# Substitutions in a minibinder against a UPF0033 domain-containing protein

The target is a UPF0033 domain-containing protein from Bacillota.

Target sequence: MTKEVDARGQACPKPVIMTKNSLNEITDGTITTIVDNEVAKENVIKLVKSLGFNYKVDKSSDSEFYVHITKGDGEKEDAPATCPPNIFKDMTIVFGSDKLGQGSDELGKILVKGFIYSLTEAIPYPATLVFLNSGVNLTTEGSEVIEDLKKLEEQGVEILTCGTCLDFYGIEDKLKVGEVSNMYTIVEKIKNAANTVTF

Starting binder: SPKKRSFKFLSRERELYVRVYFAESGEYSLMVKKGREMYRFAKIPEEDVRALVEMVAEAEGLPELLEEFERWLRAVKQ

The two are predicted to dock like this:
């Protein structure tokens, strides 16, 4: 059985979803997914590999790729279908204070603002930002970085603020971005990230 | 009362973390970390985030992931 899945003009994650749905509709046979960019092609290939199916890619132009998928030999279902994380990195950044670096407090406050602004412009984004100690002043009412942090949150960056620290400063009800978190969760984020940077 | 904008599901046994965020824009983001691998979508519609969470639940054999997600999704839309 041969079936075409025309996913040209479809944004992530549609090409992967359409391919998975078509593969689920058959017991065995060949599915050909058509995509118009390298990212979509790589995403469909990742799905196919995770399912254990054989595939072949034909490139007809820089904007037209045919991914021919054979189901019914060596198949298994194991990994979620996803787009590649080309705009995210498995990195946790910890802000241990409202100042970047040690030295002048005035300069440190300037630097932390510039750093957070630069995160909004520097792809890939970190997966998680953690705010501890005086760093909780950055995620709460009155902070100059709230709008930049909201931009990151809207992109799906997880923003965690230490609840014990908020209580110490008397500002738990002042959180303006992200979520209140606890030390156990924060430790897991730090331990399990591919890379952790602490300020 | 304020709605909880994030859904989180953790299975240490499966080394699986799933987070869905309902943005102010009305769109969703999804992050799935399986072991050392991370999969992430931003600014996707409800139908796509639902389809992806269902795929993860099926792949992991975790019907409770989908059940908890569906419950959260109904609450966040209210």
């Amino acid at each position: 059985m041969t079936k075409e899945v025309d996913a040209r003009g479809q944004a992530c994650p549609k090409p992967v979803i359409m391919t998975k749905n078509s593969l689920n509709e058959i017991t065995d046979g060949t599915i050909t997914t058509i995509v118009d960019n390298e990212v979509a092609k790589e995403n469909v290939i990742k799905l196919v590999k995770s399912l254990g199916f054989n595939y072949k890619v034909d490139k007809s132009s820089d904007s037209e790729f045919y991914v021919h998928i054979t189901k019914g030999d060596g198949e298994k279902e194991d990994a979620p279908a996803t787009c590649p994380p080309n705009i995210f990195k498995d990195m946790t950044i910890v802000f241990g204070s409202d100042k970047l670096g040690q030295g002048s407090d005035e300069l440190g406050k300037i630097l932390v603002k510039g750093f957070i602004y630069s995160l909004t412009e520097a792809i890939p984004y970190p997966a998680t930002l953690v705010f501890l100690n005086s760093g909780v002043n950055l995620t709460t009412e009155g902070s100059e970085v709230i709008e930049d942090l909201k931009k990151l949150e809207e992109q799906g960056v997880e923003i965690l603020t230490c609840g014990t620290c908020l209580d110490f400063y008397g500002i738990e009800d002042k959180l303006k971005v992200g979520e209140v978190s606890n030390m156990y969760t924060i430790v897991e984020k730090i331990k399990n990230a591919a890379n952790t940077v602490t300020f | 009362s304020p709605k909880k904008r994030s859904f989180k599901f953790l299975s240490r046994e499966r080394e699986l973390y799933v987070r869905v965020y309902f943005a102010e824009s009305g769109e969703y983001s999804l992050m799935v970390k399986k072991g050392r691998e991370m999969y992430r979508f931003a600014k996707i519609p409800e139908e796509d985030v639902r389809a992806l969470v269902e795929m993860v639940a099926e792949a992991e054999g975790l019907p409770e992931l989908l059940e908890e997600f569906e419950r959260w999704l109904r609450a966040v839309k209210q």

Every structure and binding outcome here comes from prediction, and none has been measured.

## Round 1: R19K+F41M

Following R19K+F41M, the complex is predicted to be less stable, and the starting design is kept. There, binder Arg19 on strand 2 forms salt bridges with target Glu158 and Glu179, while binder Phe41 on strand 4 rests against target Cys12 and Pro13. The variant cannot be placed reliably on the target. Lysine's shorter reach, the loss of the aromatic ring, or both could be responsible.

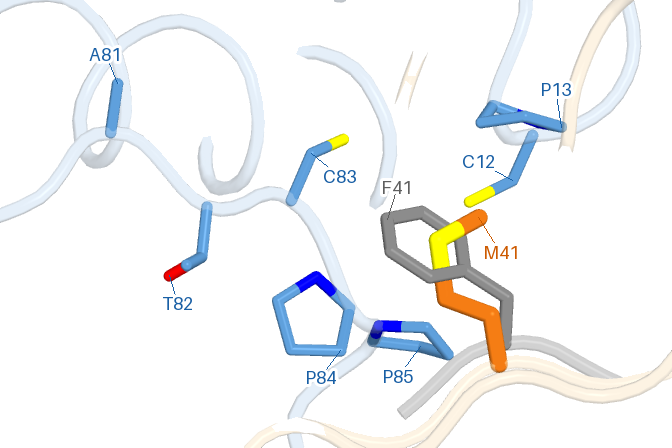
F41M near target Cys12, Pro13 and Cys83, with the old side chain gray, the new one orange and target residues blue. In every panel, a dashed line is a polar contact in that particular model; only those that persist from model to model count as bonds in the text.

## Round 2: R19N+K33T

The R19N+K33T variant, modelled with the target, is seemingly a weaker binder and is set aside. Binder Lys33 on strand 3 normally pairs with target Asp90 and hydrogen-bonds to the backbone of target Asn192. The new contacts are uncertain, but each substitution removes a positive charge facing acidic target residues, which plausibly costs binding.

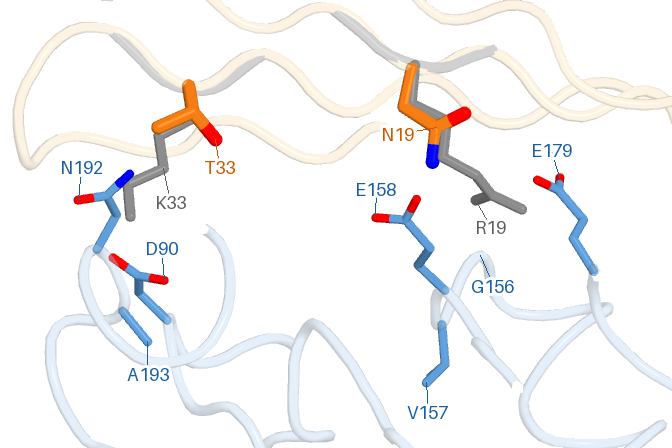
R19N+K33T laid onto the earlier pose, near target Asp90, Glu158, Glu179 and Asn192.

## Round 3: Y21H

Introduced into this binder, Y21H is predicted to be about neutral for binding, and it is not carried forward. Histidine on strand 2 lies against target Glu153 as tyrosine does, although binder Glu24 loses a backbone hydrogen bond with target Glu154. A smaller flat ring appears sufficient here.

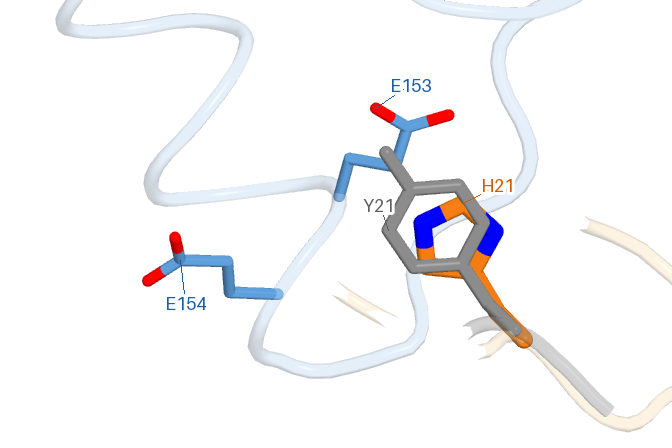
Y21H beside target Glu153 and Glu154.

## Round 4: R12K+M38S

With R12K+M38S, the computed complex is less stable, so neither substitution is kept. Binder Arg12, in a loop, hydrogen-bonds to target Tyr184 and forms a salt bridge with target Glu188. Binder Met38 on strand 4 contacts target Asp90 and Ala127. Lysine may not reproduce arginine's branched hydrogen bonding, but the variant has no dependable pose, and that effect cannot be separated from shortening Met38.

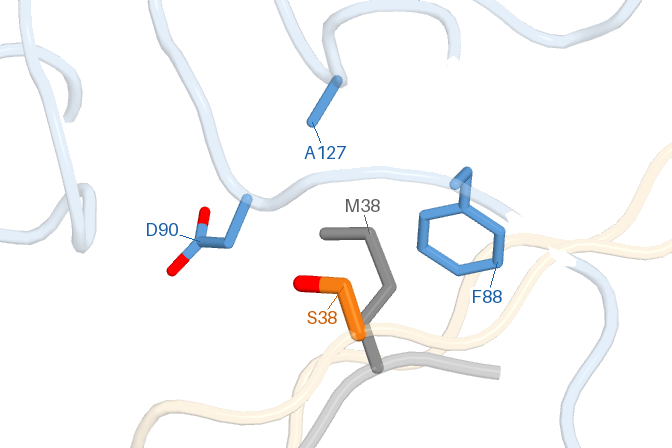
M38S near target Phe88, Asp90 and Ala127.

## Round 5: R19K+K33M

Modelled in complex, R19K+K33M appears to bind more weakly and is dropped. Its placement is unresolved. Methionine resembles binder Lys33 in shape but cannot supply its salt bridge to target Asp90. Lysine keeps the charge of binder Arg19 but may be less able to span target Glu158 and Glu179.

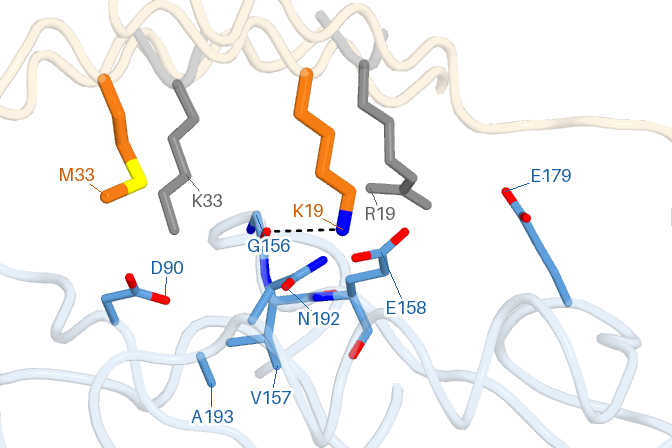
R19K+K33M near target Asp90, Glu158, Glu179 and Asn192.

## Round 6: A23T+K33I

A23T+K33I is a predicted setback for binding and is not retained. Binder Ala23 on strand 2 only grazes target Glu154, and the model does not settle where either new side chain goes. Isoleucine cannot make the polar contacts of binder Lys33 with target Asp90 and Asn192, a plausible cause, though the bulkier threonine may also contribute.

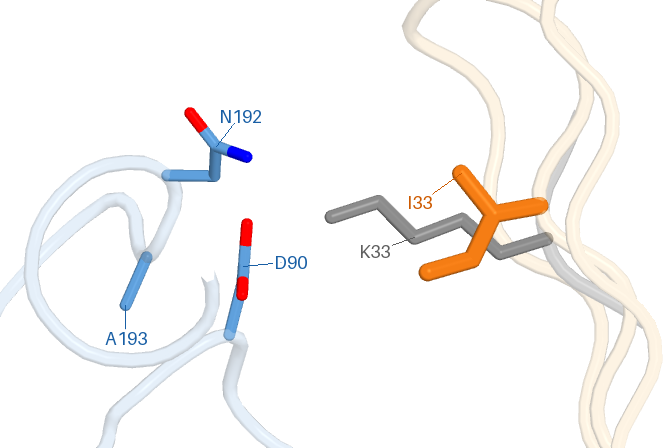
K33I near target Asp90, Asn192 and Ala193.

## Round 7: A59L

Following A59L, the predicted complex is about equally stable, and the start remains the best design so far. Binder Ala59 on helix 1 has no consistent contact with the target, whereas leucine reaches target Leu51. The two nonpolar side chains suit each other, yet the added contact brings no evident benefit.

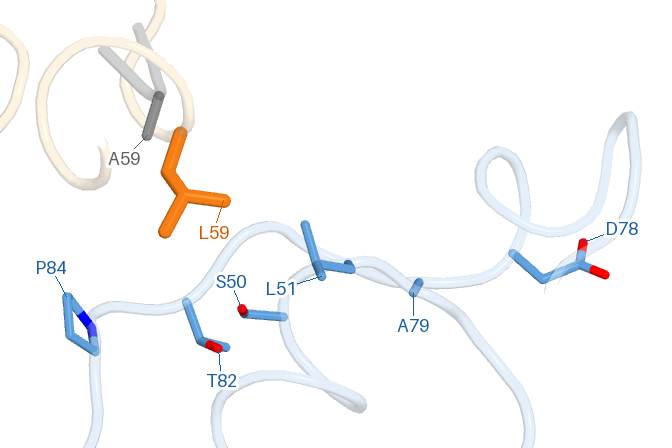
A59L near target Ser50 and Leu51.

## Round 8: Y21R+Y39Q

The modelled Y21R+Y39Q variant seems a weaker binder and is discarded. Arginine replaces the binder ring that lies on target Glu153, and glutamine replaces binder Tyr39, a strand 4 residue with no persistent target contact. A positive charge might seem suited to a nearby glutamate, but the pair yields no trustworthy pose. Losing either ring could matter.

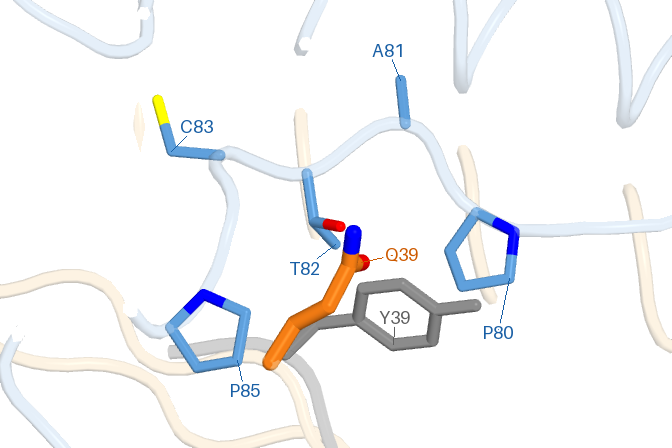
Y39Q laid onto the earlier pose, near target Pro80, Thr82 and Cys83.

## Round 9: F41Y

Introduced alone, F41Y is a predicted improvement for binding and gives the best design so far. Binder Tyr41 keeps the ring's contacts with target Cys12 and Pro13, adds packing against target Thr82 and Cys83, and hydrogen-bonds to the Cys83 backbone. Binder Arg40 also gains contact with target Ala127. The likely advantage is that the hydroxyl finds a backbone partner in a target loop without sacrificing the nonpolar packing.

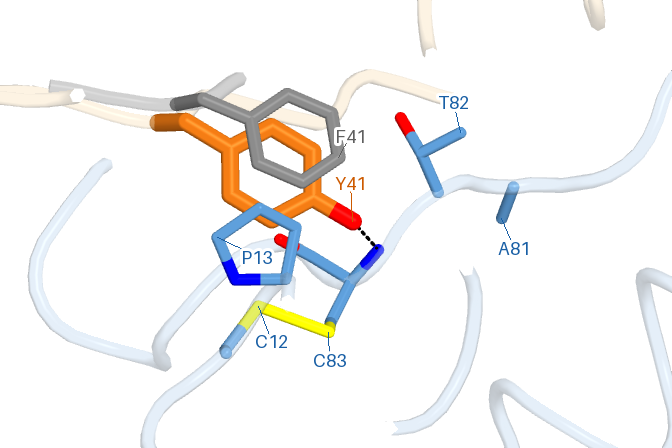
F41Y among target Cys12, Pro13, Thr82 and Cys83.

## Round 10: Y21E

After Y21E, the complex is predicted to be far less stable, so the F41Y design stays. In that design, binder Tyr21 both leans on and hydrogen-bonds to target Glu153. No reliable arrangement emerges for the variant. Glutamate removes the ring and brings a negative charge toward target Glu153 and Glu154, so repulsion probably compounds the lost packing.

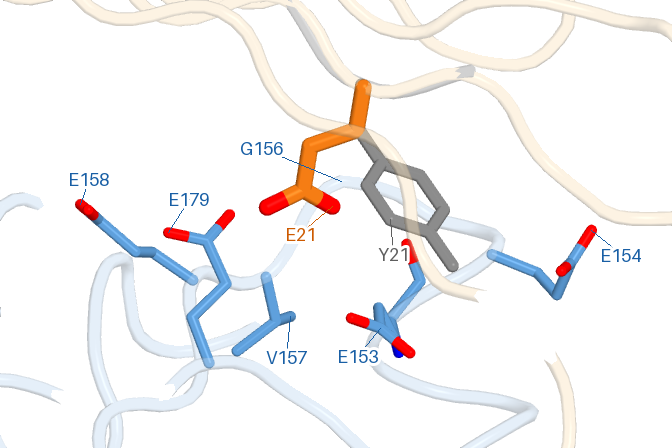
Y21E laid onto the earlier pose, near target Glu153, Glu154 and Glu158.

## Round 11: Y17E

The Y17E variant, modelled with the target, is seemingly no different as a binder and is not adopted. Binder Tyr17 on strand 2 hydrogen-bonds to target Glu158 and lies along target Lys189. Glutamate instead forms a salt bridge with that lysine but sits close to the like-charged Glu158.

The pose also shifts. Binder Arg19 gains a hydrogen bond to the backbone of target Ala127 but approaches the positive target Lys189, and binder Tyr21 meets target Glu154. Binder Ser6, Tyr21 and Glu24 lose hydrogen bonds to the target. Gains and losses appear to cancel.

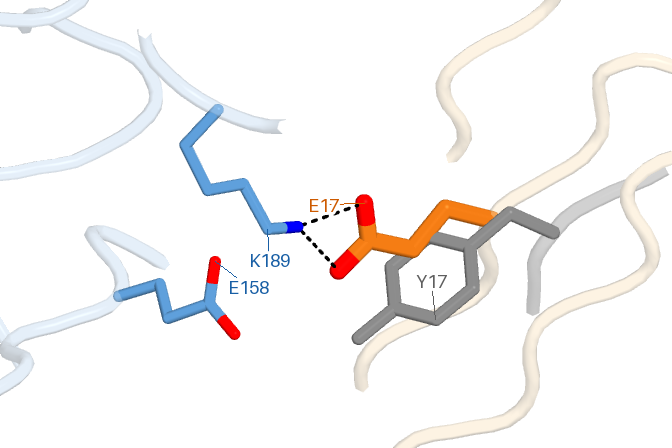
Y17E beside target Glu158 and Lys189.

## Round 12: R19K+K43F

In this binder, R19K+K43F is a computed setback for binding and is left behind. Besides its salt bridges, binder Arg19 now hydrogen-bonds to the backbone of target Gly156, while binder Lys43 on strand 4 merely brushes target Gln155. The variant's contacts cannot be assigned. Every pair containing R19K has fared worse, which suggests that arginine offers more than charge, although none isolates it.

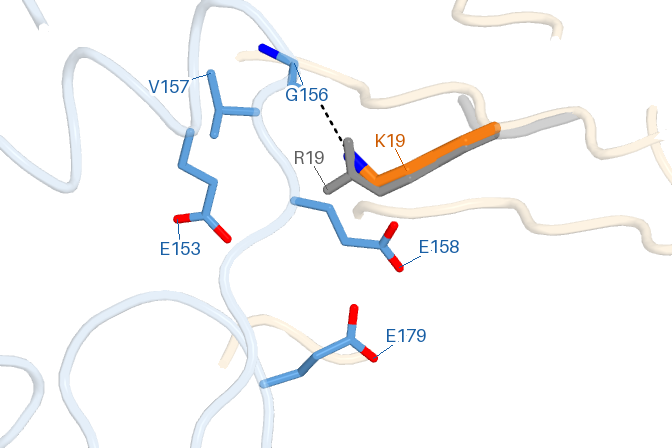
R19K near target Gly156, Glu158 and Glu179.

## Round 13: K34I+Y41F

Following K34I+Y41F, the modelled complex is less stable, and binder Lys34 and Tyr41 stay. Position 34, on strand 3, makes no lasting target contact with either side chain. Phenylalanine at 41 still meets target Cys12 and Pro13 but gives up target Thr82 and Cys83, including the backbone hydrogen bond. Binder Tyr39 and Arg40 change partners, and binder Lys33 gains packing against target Asp90. Given round 9, the missing hydroxyl is the likeliest cause, though K34I may contribute.

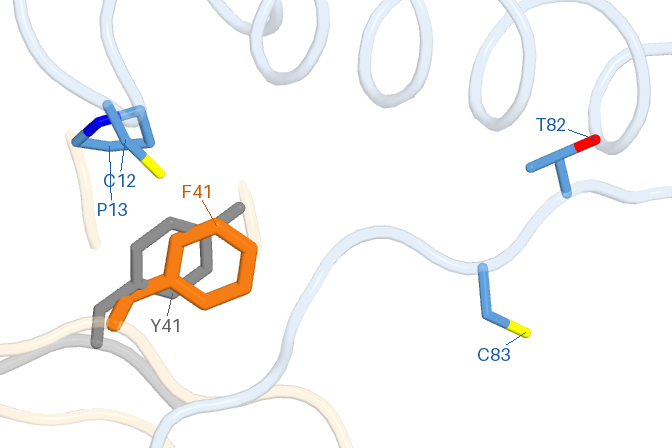
Y41F among target Cys12, Pro13, Thr82 and Cys83.

## Round 14: Y21F+M38G

Modelled in complex, Y21F+M38G is seemingly a stronger binder and becomes the best design so far. Binder Phe21 stays against target Glu153 without tyrosine's hydrogen bond. Binder Gly38 gives up methionine's contacts with target Asp90 and Ala127 and only skims target Phe88.

Elsewhere, binder Met31 settles against target Phe88, and binder Arg40 hydrogen-bonds to the backbones of target Tyr125 and Pro126. Binder Arg19 loses its salt bridge to target Glu158, binder Glu24 its backbone hydrogen bond to target Glu154, and binder Tyr39 its contact with target Pro80. Removing methionine's bulk may let its neighbours fit more closely, but neither substitution can be credited alone.

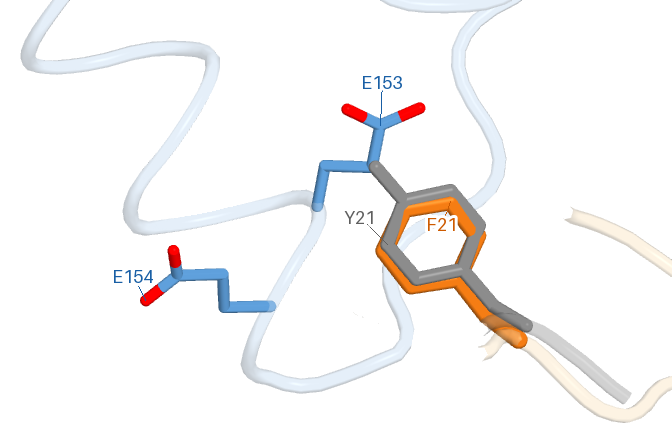
Y21F beside target Glu153 and Glu154.

## Round 15: A42P+K43L

Added to this design, A42P+K43L is a predicted improvement for binding, and both are kept. On strand 4, binder Pro42 preserves alanine's contact with target Gln155. Binder Leu43 lies against target Glu154, whereas lysine hardly reaches Gln155. Binder Ser29 gains a hydrogen bond to the target Glu154 backbone and binder Arg19 a salt bridge to target Glu179, although binder Glu24 comes near the like-charged Glu154. Proline may restrain the backbone while leucine covers the nonpolar part of the glutamate, but their shares are unknown.

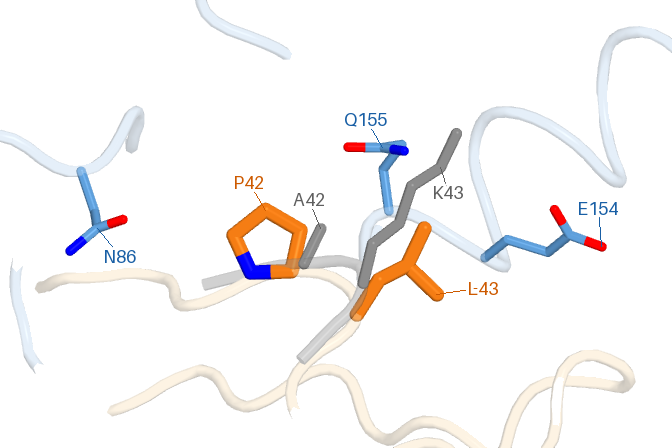
A42P+K43L near target Asn86, Glu154 and Gln155.

## The design with Y21F+M38G+F41Y+A42P+K43L

The best design overall combines rounds 9, 14 and 15. It is predicted to bind far better than the start, with a confidently modelled interface.

Final binder: SPKKRSFKFLSRERELYVRVFFAESGEYSLMVKKGREGYRYPLIPEEDVRALVEMVAEAEGLPELLEEFERWLRAVKQ

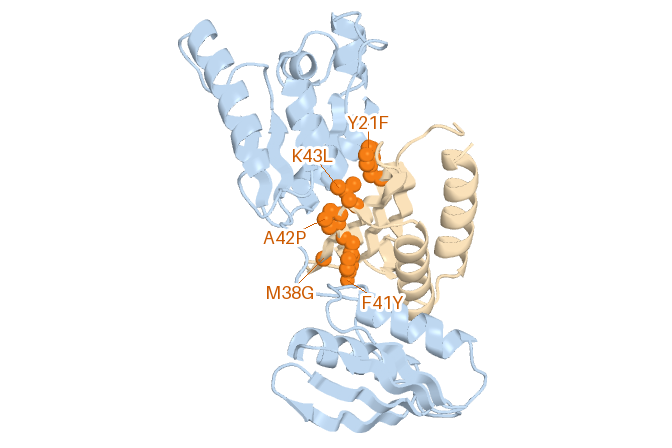
The whole final complex, with the target pale blue, the binder pale orange and side chains that differ from the start as orange spheres.

## What the predictions favor

The predictions favor positive side chains opposite several of the target's acidic residues. In the final model, binder Lys8 and Arg19 pair with target Glu158 and Glu179, binder Arg12 with target Glu188, and binder Lys33 with target Asp90. Along binder helix 1, nonpolar Ala51, Leu52 and Met55 cover target Pro13, Val16 and Ile17, flanked by salt bridges from binder Asp48 and Glu58 to target Lys14 and Lys20. No round tests Lys8 or these helix positions.

The clearest preference is tyrosine at binder position 41, whose ring packs while its hydroxyl can reach the target backbone. Position 21 appears to suit a ring, with no need for a hydroxyl. Binder Phe21 with Gly38, and Pro42 with Leu43, are favored as pairs.

Above all, the predictions argue against glutamate at binder position 21. They also disfavor variants that replace binder Arg12 or Arg19, even with lysine, or remove the charge of Lys33, although that evidence comes entirely from paired substitutions.